# Designing an antibody against a clostridial DUF6483 protein

A lone phenylalanine stands out among the many charged residues of a largely helical site on this target, a DUF6483 family protein from Clostridia. Every structure here is predicted, and every outcome is computed rather than measured.

Target: MVVKINIYKSIGEVVRNMGKILLKNQDINLDTASSSDFIAIILKGLILQKEYNKAENILFDEIEKNKSDQMYKIALDFYEVLSEKSNEELLEGNFSKEEILQGLKDIEAIFNKR

Starting antibody Fv: VH: QVQLVQSGAEVKKPGASVKVSCKASGYTFTNHEINWVRQATGQGLEWMGWISPYTGHTGYAQKFQGRVTMTRNTSISTAYMELSSLRSEDTAVYYCARGLRSRALGSLPYWGQGTTVTVSS VL: QSVLTQPPSVSAAPGQKVTISCSGSSSNIGGFDVSWYQQLPGTAPKLLIYDDNKRPSGIPDRFSGSKSGTSATLGITGLQTGDEADYYCGTVDDADSLKVVFGGGTKLTVL

Backbone model:
Amino acid sequence: MVVKINIYKSIGEVVRNMGKILLKNQDINLDTASSSDFIAIILKGLILQKEYNKAENILFDEIEKNKSDQMYKIALDFYEVLSEKSNEELLEGNFSKEEILQGLKDIEAIFNKR
Amino acid sequence: QVQLVQSGAEVKKPGASVKVSCKASGYTFTNHEINWVRQATGQGLEWMGWISPYTGHTGYAQKFQGRVTMTRNTSISTAYMELSSLRSEDTAVYYCARGLRSRALGSLPYWGQGTTVTVSS
Amino acid sequence: QSVLTQPPSVSAAPGQKVTISCSGSSSNIGGFDVSWYQQLPGTAPKLLIYDDNKRPSGIPDRFSGSKSGTSATLGITGLQTGDEADYYCGTVDDADSLKVVFGGGTKLTVL
Repeated sequence: MVVKINIYKSIGEVVRNMGKILLKNQDINLDTASSSDFIAIILKGLILQKEYNKAENILFDEIEKNKSDQMYKIALDFYEVLSEKSNEELLEGNFSKEEILQGLKDIEAIFNKR
Repeated sequence: QVQLVQSGAEVKKPGASVKVSCKASGYTFTNHEINWVRQATGQGLEWMGWISPYTGHTGYAQKFQGRVTMTRNTSISTAYMELSSLRSEDTAVYYCARGLRSRALGSLPYWGQGTTVTVSS
Repeated sequence: QSVLTQPPSVSAAPGQKVTISCSGSSSNIGGFDVSWYQQLPGTAPKLLIYDDNKRPSGIPDRFSGSKSGTSATLGITGLQTGDEADYYCGTVDDADSLKVVFGGGTKLTVL
């Protein structure tokens, strides 16, 4: 029924497609990638699909499990990428600049207590 | 218009289980978490846990860990909360509530009408 | 046993102002946004205040919220008999893991 939602049933397919995006930047070597690197790949792929709410949901689910410095950097990068988008583009994904600001506030609260 | 409609009242014996449903409408079900909150007569609000309808991931309050299971069926926009090994102190009104944002945990702008669960011997 | 402490009751006359306090810690109010809920008898809670001091559509401006340090305050001016209700503060707590916590509730009586 909804093909895009089934992406998580085939993690290998998601990682292959999103890995091409990250390999353009050459910031991540997939042979040595950590679990946090795979989360970053998933988030960038969801952003390209304008699934901003789903990306944010996954981001915070992962932060609950793993409050590492690497996850903090991934969270900041996520909101930085979204902040570069226009209000119109964010609205197409049912998102807003206000949600970006509140998300960043929550990230600071979560990680500043560590 | 966001609505959360819950299943009807339940009467259970100690040791049984109860499963409460919460059907959502008026928004994209997978974009917002569902929280479960209960309230015993004359008592305050007690948070039980949440579920992300998109991922199916859950976070449970420690008090309920091991007795509560939260699930959902995205095809019918419905969340479920099941509480097992019921005791008389589980007698309460059970609410589902939708979070404000797509991320876990936050303010709860939308509430279901509540489901009364009575546990009596 | 509420992590957030509220007075059990407050009262004031119609037309007066009342405040309801909510005392927490750095793991909750000190780091996360506070919300306030009104619960009329026999009804589900209703969100009055979110993000410390913002009102949802339809909530009159005589309801206000504020936060200082690890304490939050709900203010209600121009009290009406219809404001008789239980009031709860709520926020995120991260002492162990991320969770939602509520205050124990405050019964407002309008005399």

Heavy- and light-chain residues carry the prefixes H: and L:, while target residues have none. Numbering runs sequentially along each chain. The parent sequence is the best design so far.

## Mutant 1

Problem: What follows from Y to Q at position H:54, H to W at H:57, R to N at H:103 and L to R at L:98?

Solution: Predicted affinity falls sharply, and no reliable pose emerges. The parent's H:R103 lies against F60 and forms salt bridges with E56 and D106. Short, neutral asparagine cannot make those bridges, but the other mutations also alter contact residues.

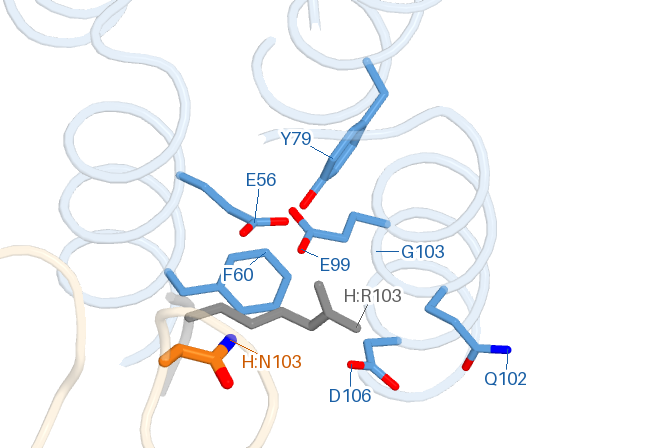
R to N at H:103, overlaid on the parent's pose near E56, F60 and D106, with the old side chain gray, the new orange and target residues blue. Throughout, dashed lines are the polar contacts of just the one model drawn; only those that persist from model to model count as bonds in the text.

## Mutant 2

Problem: How does R to L at position H:103 fare with D to L at L:51?

Solution: The modelled interaction gets much weaker. Replacing L:D51 removes an acid near E98, but leucine at H:103 offers E56 and D106 no polar partner. That loss may dominate, though the pose is too uncertain to tell.

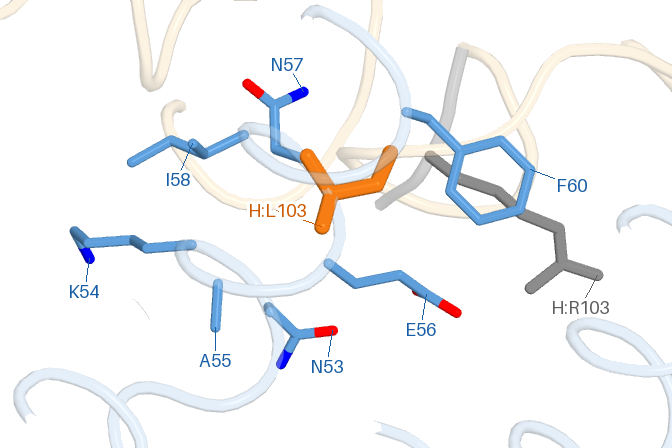
R to L at H:103, overlaid on the parent's pose near E56, N57 and F60.

## Mutant 3

Problem: What about S to K at position H:102 with S to N at L:26?

Solution: The modelled interface deteriorates badly, leaving no dependable pose. Small H:S102 hydrogen-bonds to N53, E56 and N57, where a long lysine probably cannot fit. L:S26 only grazes K113, making it the less likely cause.

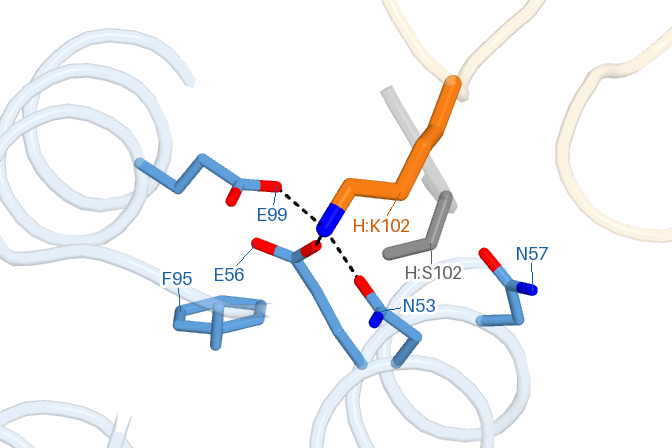
S to K at H:102, beside N53, E56 and N57.

## Mutant 4

Problem: What does N to D at position H:31 do alone?

Solution: Predicted affinity rises greatly, and this becomes the parent sequence. Like asparagine, this CDR-H1 aspartate rests against N53, but it adds a salt bridge to K54 and a backbone hydrogen bond to N57, apparently outweighing repulsion from E51. Elsewhere, H:R101 gains a bridge to E98, while H:S52 loses its bond to N57.

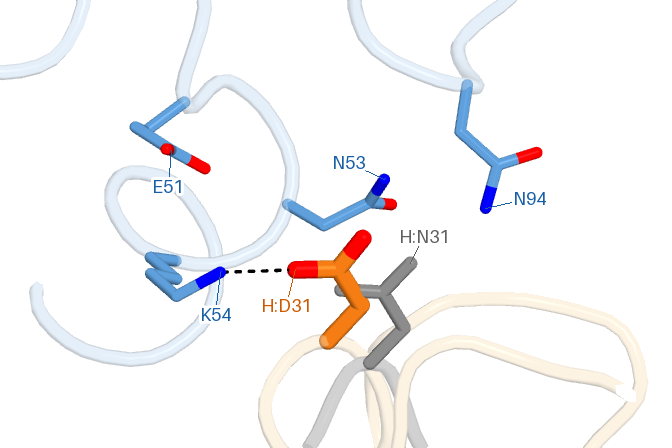
N to D at H:31, beside E51, N53 and K54.

## Mutant 5

Problem: What comes of G to A at position H:56?

Solution: Predicted affinity holds about level, so the parent stays. Neither residue makes lasting contact with the target from this CDR-H2 position.

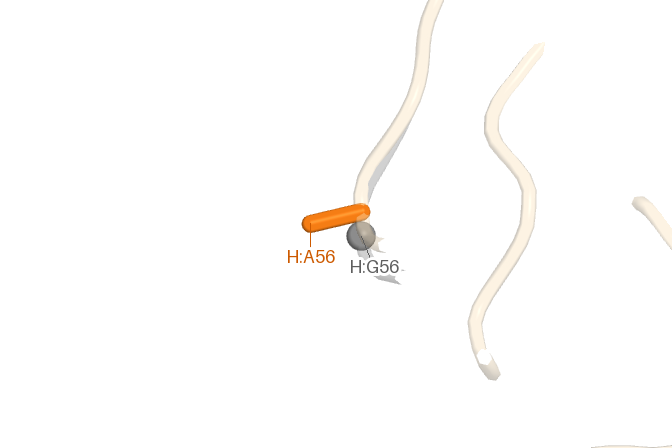
G to A at H:56, with no target residue close enough to draw.

## Mutant 6

Problem: How does R to Y at position H:103 fare?

Solution: The modelled interaction is about as strong, and arginine stays. The pose shifts, with tyrosine lying against E56, F60 and D106 and hydrogen-bonding to D106. Its ring and hydroxyl seem to compensate for the lost salt bridges.

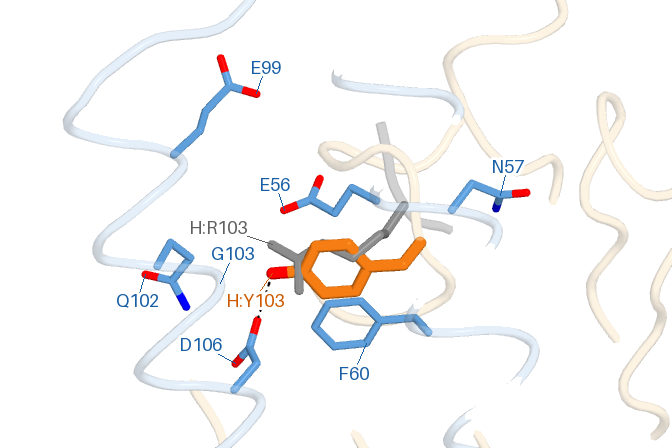
R to Y at H:103, beside E56, F60 and D106.

## Mutant 7

Problem: What follows from D to S at position H:31, F to Q at L:32, D to T at L:33 and L to I at L:98?

Solution: Predicted affinity falls steeply, with no trustworthy pose. The acids that pair with K54 and K105 are gone, as is the ring covering A109 and I110. Any of these losses could contribute.

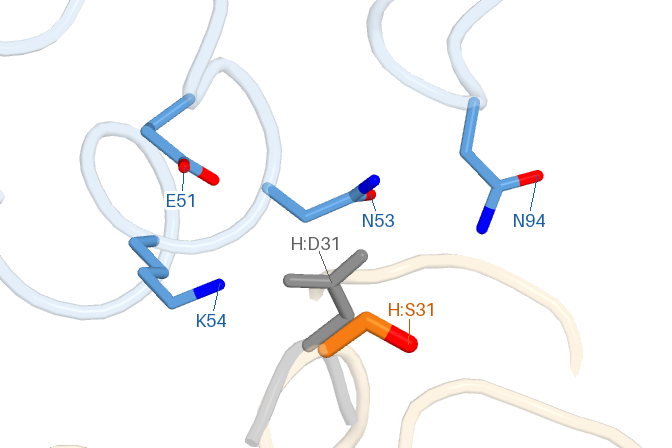
D to S at H:31, overlaid on the parent's pose near N53 and K54.

## Mutant 8

Problem: What about T to N at position H:30, Y to F at H:54, T to D at H:55 and L to Y at L:98?

Solution: The modelled interface deteriorates severely, and the pose is uncertain. In the parent, H:T30 hydrogen-bonds to K54, H:Y54 and H:T55 touch I58, and L:L98 meets I110. A charge beside hydrophobic I58 is one plausible cost.

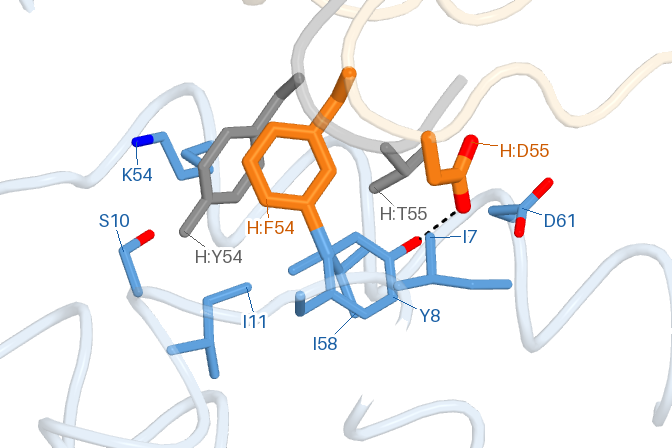
Y to F at H:54 and T to D at H:55, near K54, I58 and D61.

## Mutant 9

Problem: What does D to L at position H:31 do alone?

Solution: The modelled interaction gets far weaker, without a reliable pose. Leucine cannot pair with K54 and probably suits the polar surroundings of E51 and N53 poorly.

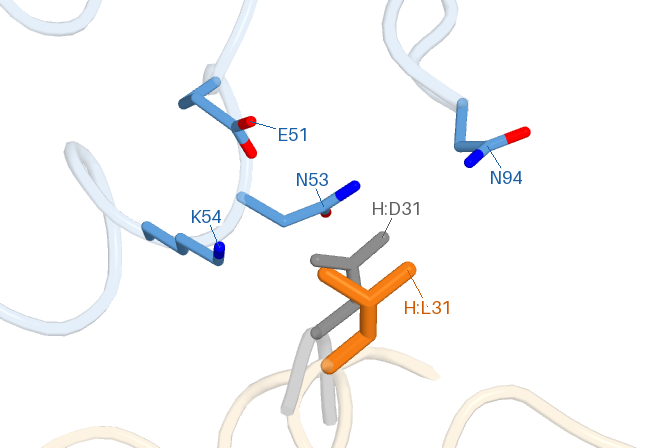
D to L at H:31, beside E51, N53 and K54.

## Mutant 10

Problem: What comes of T to V at position H:30, E to L at H:33, Y to W at L:50 and D to L at L:51?

Solution: Predicted affinity falls heavily, and the antibody cannot be placed with confidence. Valine lacks the hydroxyl for bonding to K54, while the other mutations put greasier side chains near N57 and E98. These polar patches may be poorly matched as a result.

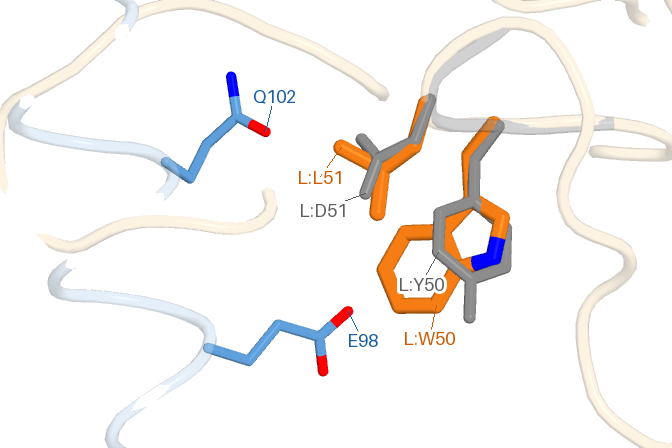
Y to W at L:50 and D to L at L:51, overlaid on the parent's pose near E98 and Q102.

## Mutant 11

Problem: How do D to N at position H:31, E to Q at H:33, D to S at L:33 and A to S at L:95 fare?

Solution: The modelled interaction gets weaker. H:N31 makes a hydrogen bond to K54 in place of the salt bridge, and L:S33 keeps Q102 but loses K105. A new bond from H:Q33 to D61 apparently cannot compensate. L:95 has no steady contact either way.

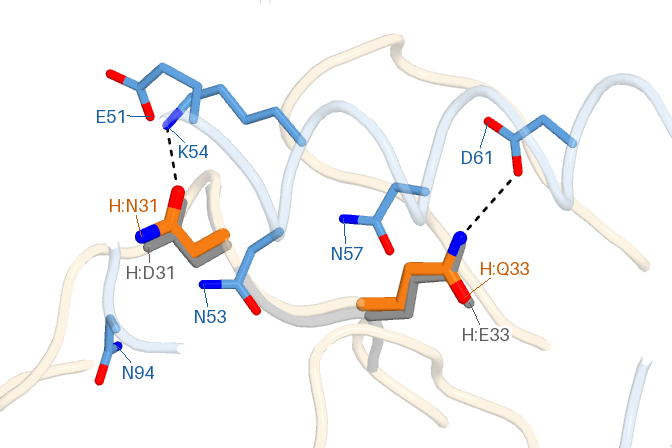
D to N at H:31 and E to Q at H:33, near K54, N57 and D61.

## Mutant 12

Problem: What follows from D to T at position H:31, H to Q at H:32, H to R at H:57 and D to L at L:51?

Solution: A large fall in predicted affinity results, with no dependable pose. Losing the K54 salt bridge is a likely contributor, though replacing the histidine that rests on D61, H:H57, may matter too.

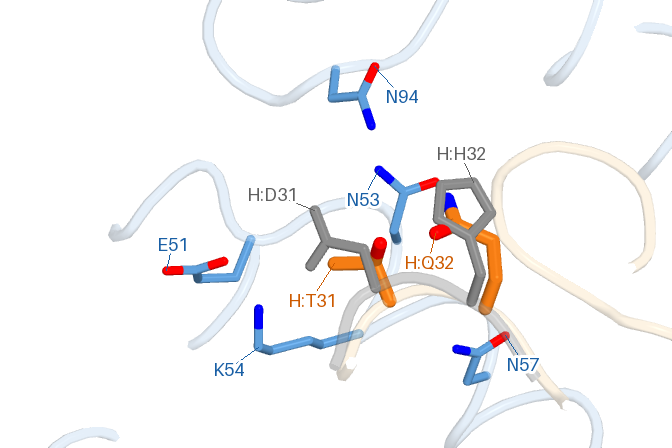
D to T at H:31 and H to Q at H:32, overlaid on the parent's pose near K54 and N57.

## Mutant 13

Problem: What about S to N at position H:52, H to D at H:57, R to Y at H:103 and D to N at L:94?

Solution: The modelled interface improves, and all four mutations enter the parent sequence. H:N52 hydrogen-bonds to D61, where serine had no steady contact. H:D57 pairs with K65 despite nearby D61, and L:N94 turns glancing contacts into hydrogen bonds with K67 and the I110 backbone. H:Y103 again trades salt bridges for a bond to D106. Since tyrosine alone changed little, the gain probably needs some of the others.

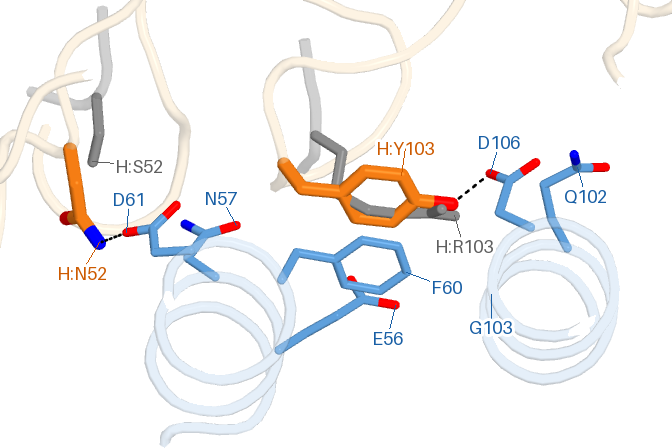
R to Y at H:103 and S to N at H:52, near F60, D61 and D106.

## Mutant 14

Problem: What does T to V at position H:55 do alone?

Solution: Predicted affinity falls, so threonine stays. Both similarly shaped residues sit against I58, and the contacts do not explain the difference.

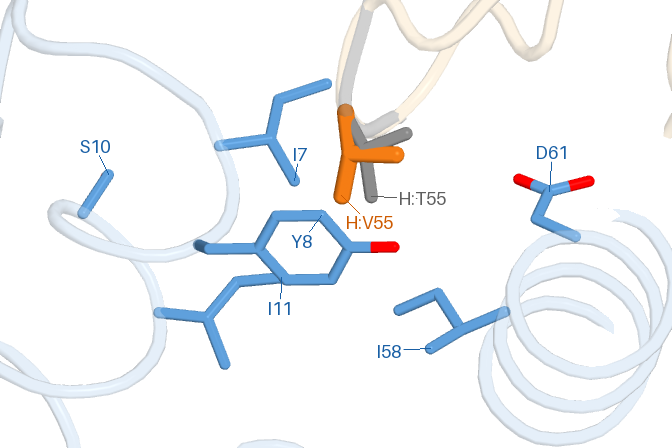
T to V at H:55, beside I58 and D61.

## Mutant 15

Problem: What comes of Y to K at position H:54, F to M at L:32, D to S at L:51 and L to I at L:98?

Solution: The modelled interaction gets much weaker, and the pose is unresolved. The rings against K54 and I58 and against A109 and I110 both disappear, and the new lysine may also repel K54.

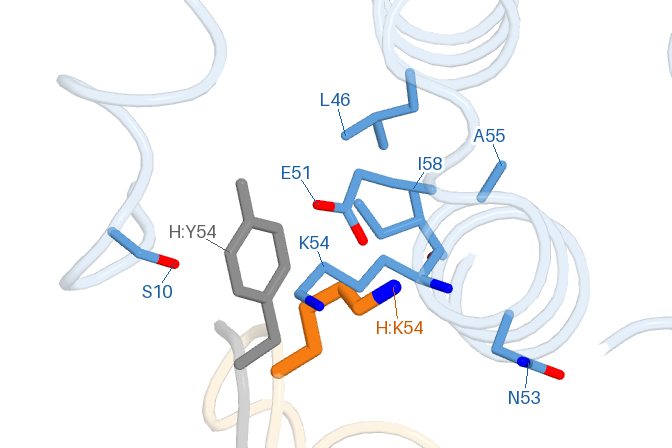
Y to K at H:54, overlaid on the parent's pose near L46, K54 and I58.

## Mutant 16

Problem: How does E to R at position H:33 fare with Y to F at H:54?

Solution: Predicted affinity rises, and both mutations are kept. H:E33 sits near the like-charged D61, whereas arginine forms salt bridges with D61 and E64. H:F54 retains K54 and I58 and also reaches hydrophobic L46. Both changes look favorable, but neither is tested alone.

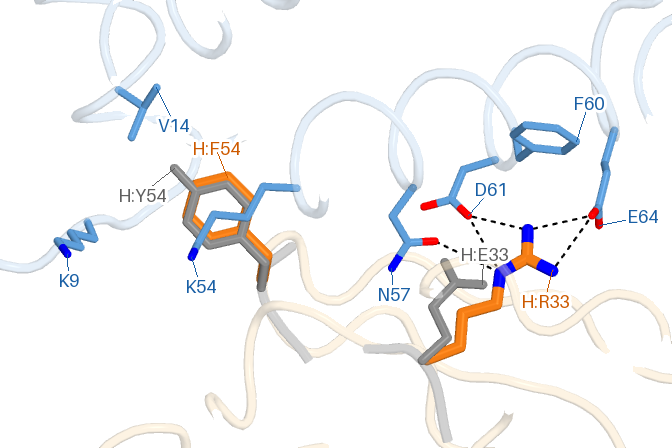
E to R at H:33 and Y to F at H:54, near K54, D61 and E64.

## What does this target want?

Mutant 16 is the best design, with predicted affinity far above the start. It combines the mutations of mutants 4, 13 and 16.

Final sequence: VH: QVQLVQSGAEVKKPGASVKVSCKASGYTFTDHRINWVRQATGQGLEWMGWINPFTGDTGYAQKFQGRVTMTRNTSISTAYMELSSLRSEDTAVYYCARGLRSYALGSLPYWGQGTTVTVSS VL: QSVLTQPPSVSAAPGQKVTISCSGSSSNIGGFDVSWYQQLPGTAPKLLIYDDNKRPSGIPDRFSGSKSGTSATLGITGLQTGDEADYYCGTVDNADSLKVVFGGGTKLTVL

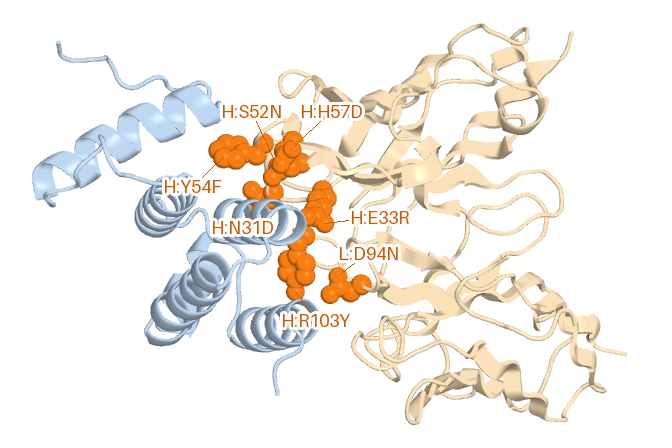
The final complex, with the target pale blue, the binder pale orange and side chains that differ from the start as orange spheres.

The predictions favor charges matched patch by patch. Aspartate at H:31, facing K54, has the clearest support. The best model also pairs acids at H:57 and L:33 with K65 and K105, and arginine at H:33 with D61 and E64.

Around F60, they favor a large H:103 with a polar tip for D106, either arginine or tyrosine, beside a small hydrogen-bonding serine at H:102. Aromatic rings at H:54 and L:32 cover I58 and I110, while asparagines at H:52 and L:94 bond to D61 and K67.

The predictions disfavor leucine at H:31 and valine at H:55. Less certainly, because those mutations come in groups, they warn against lysine at H:102, asparagine or leucine at H:103, and removing the rings or the acids that face the target's lysines.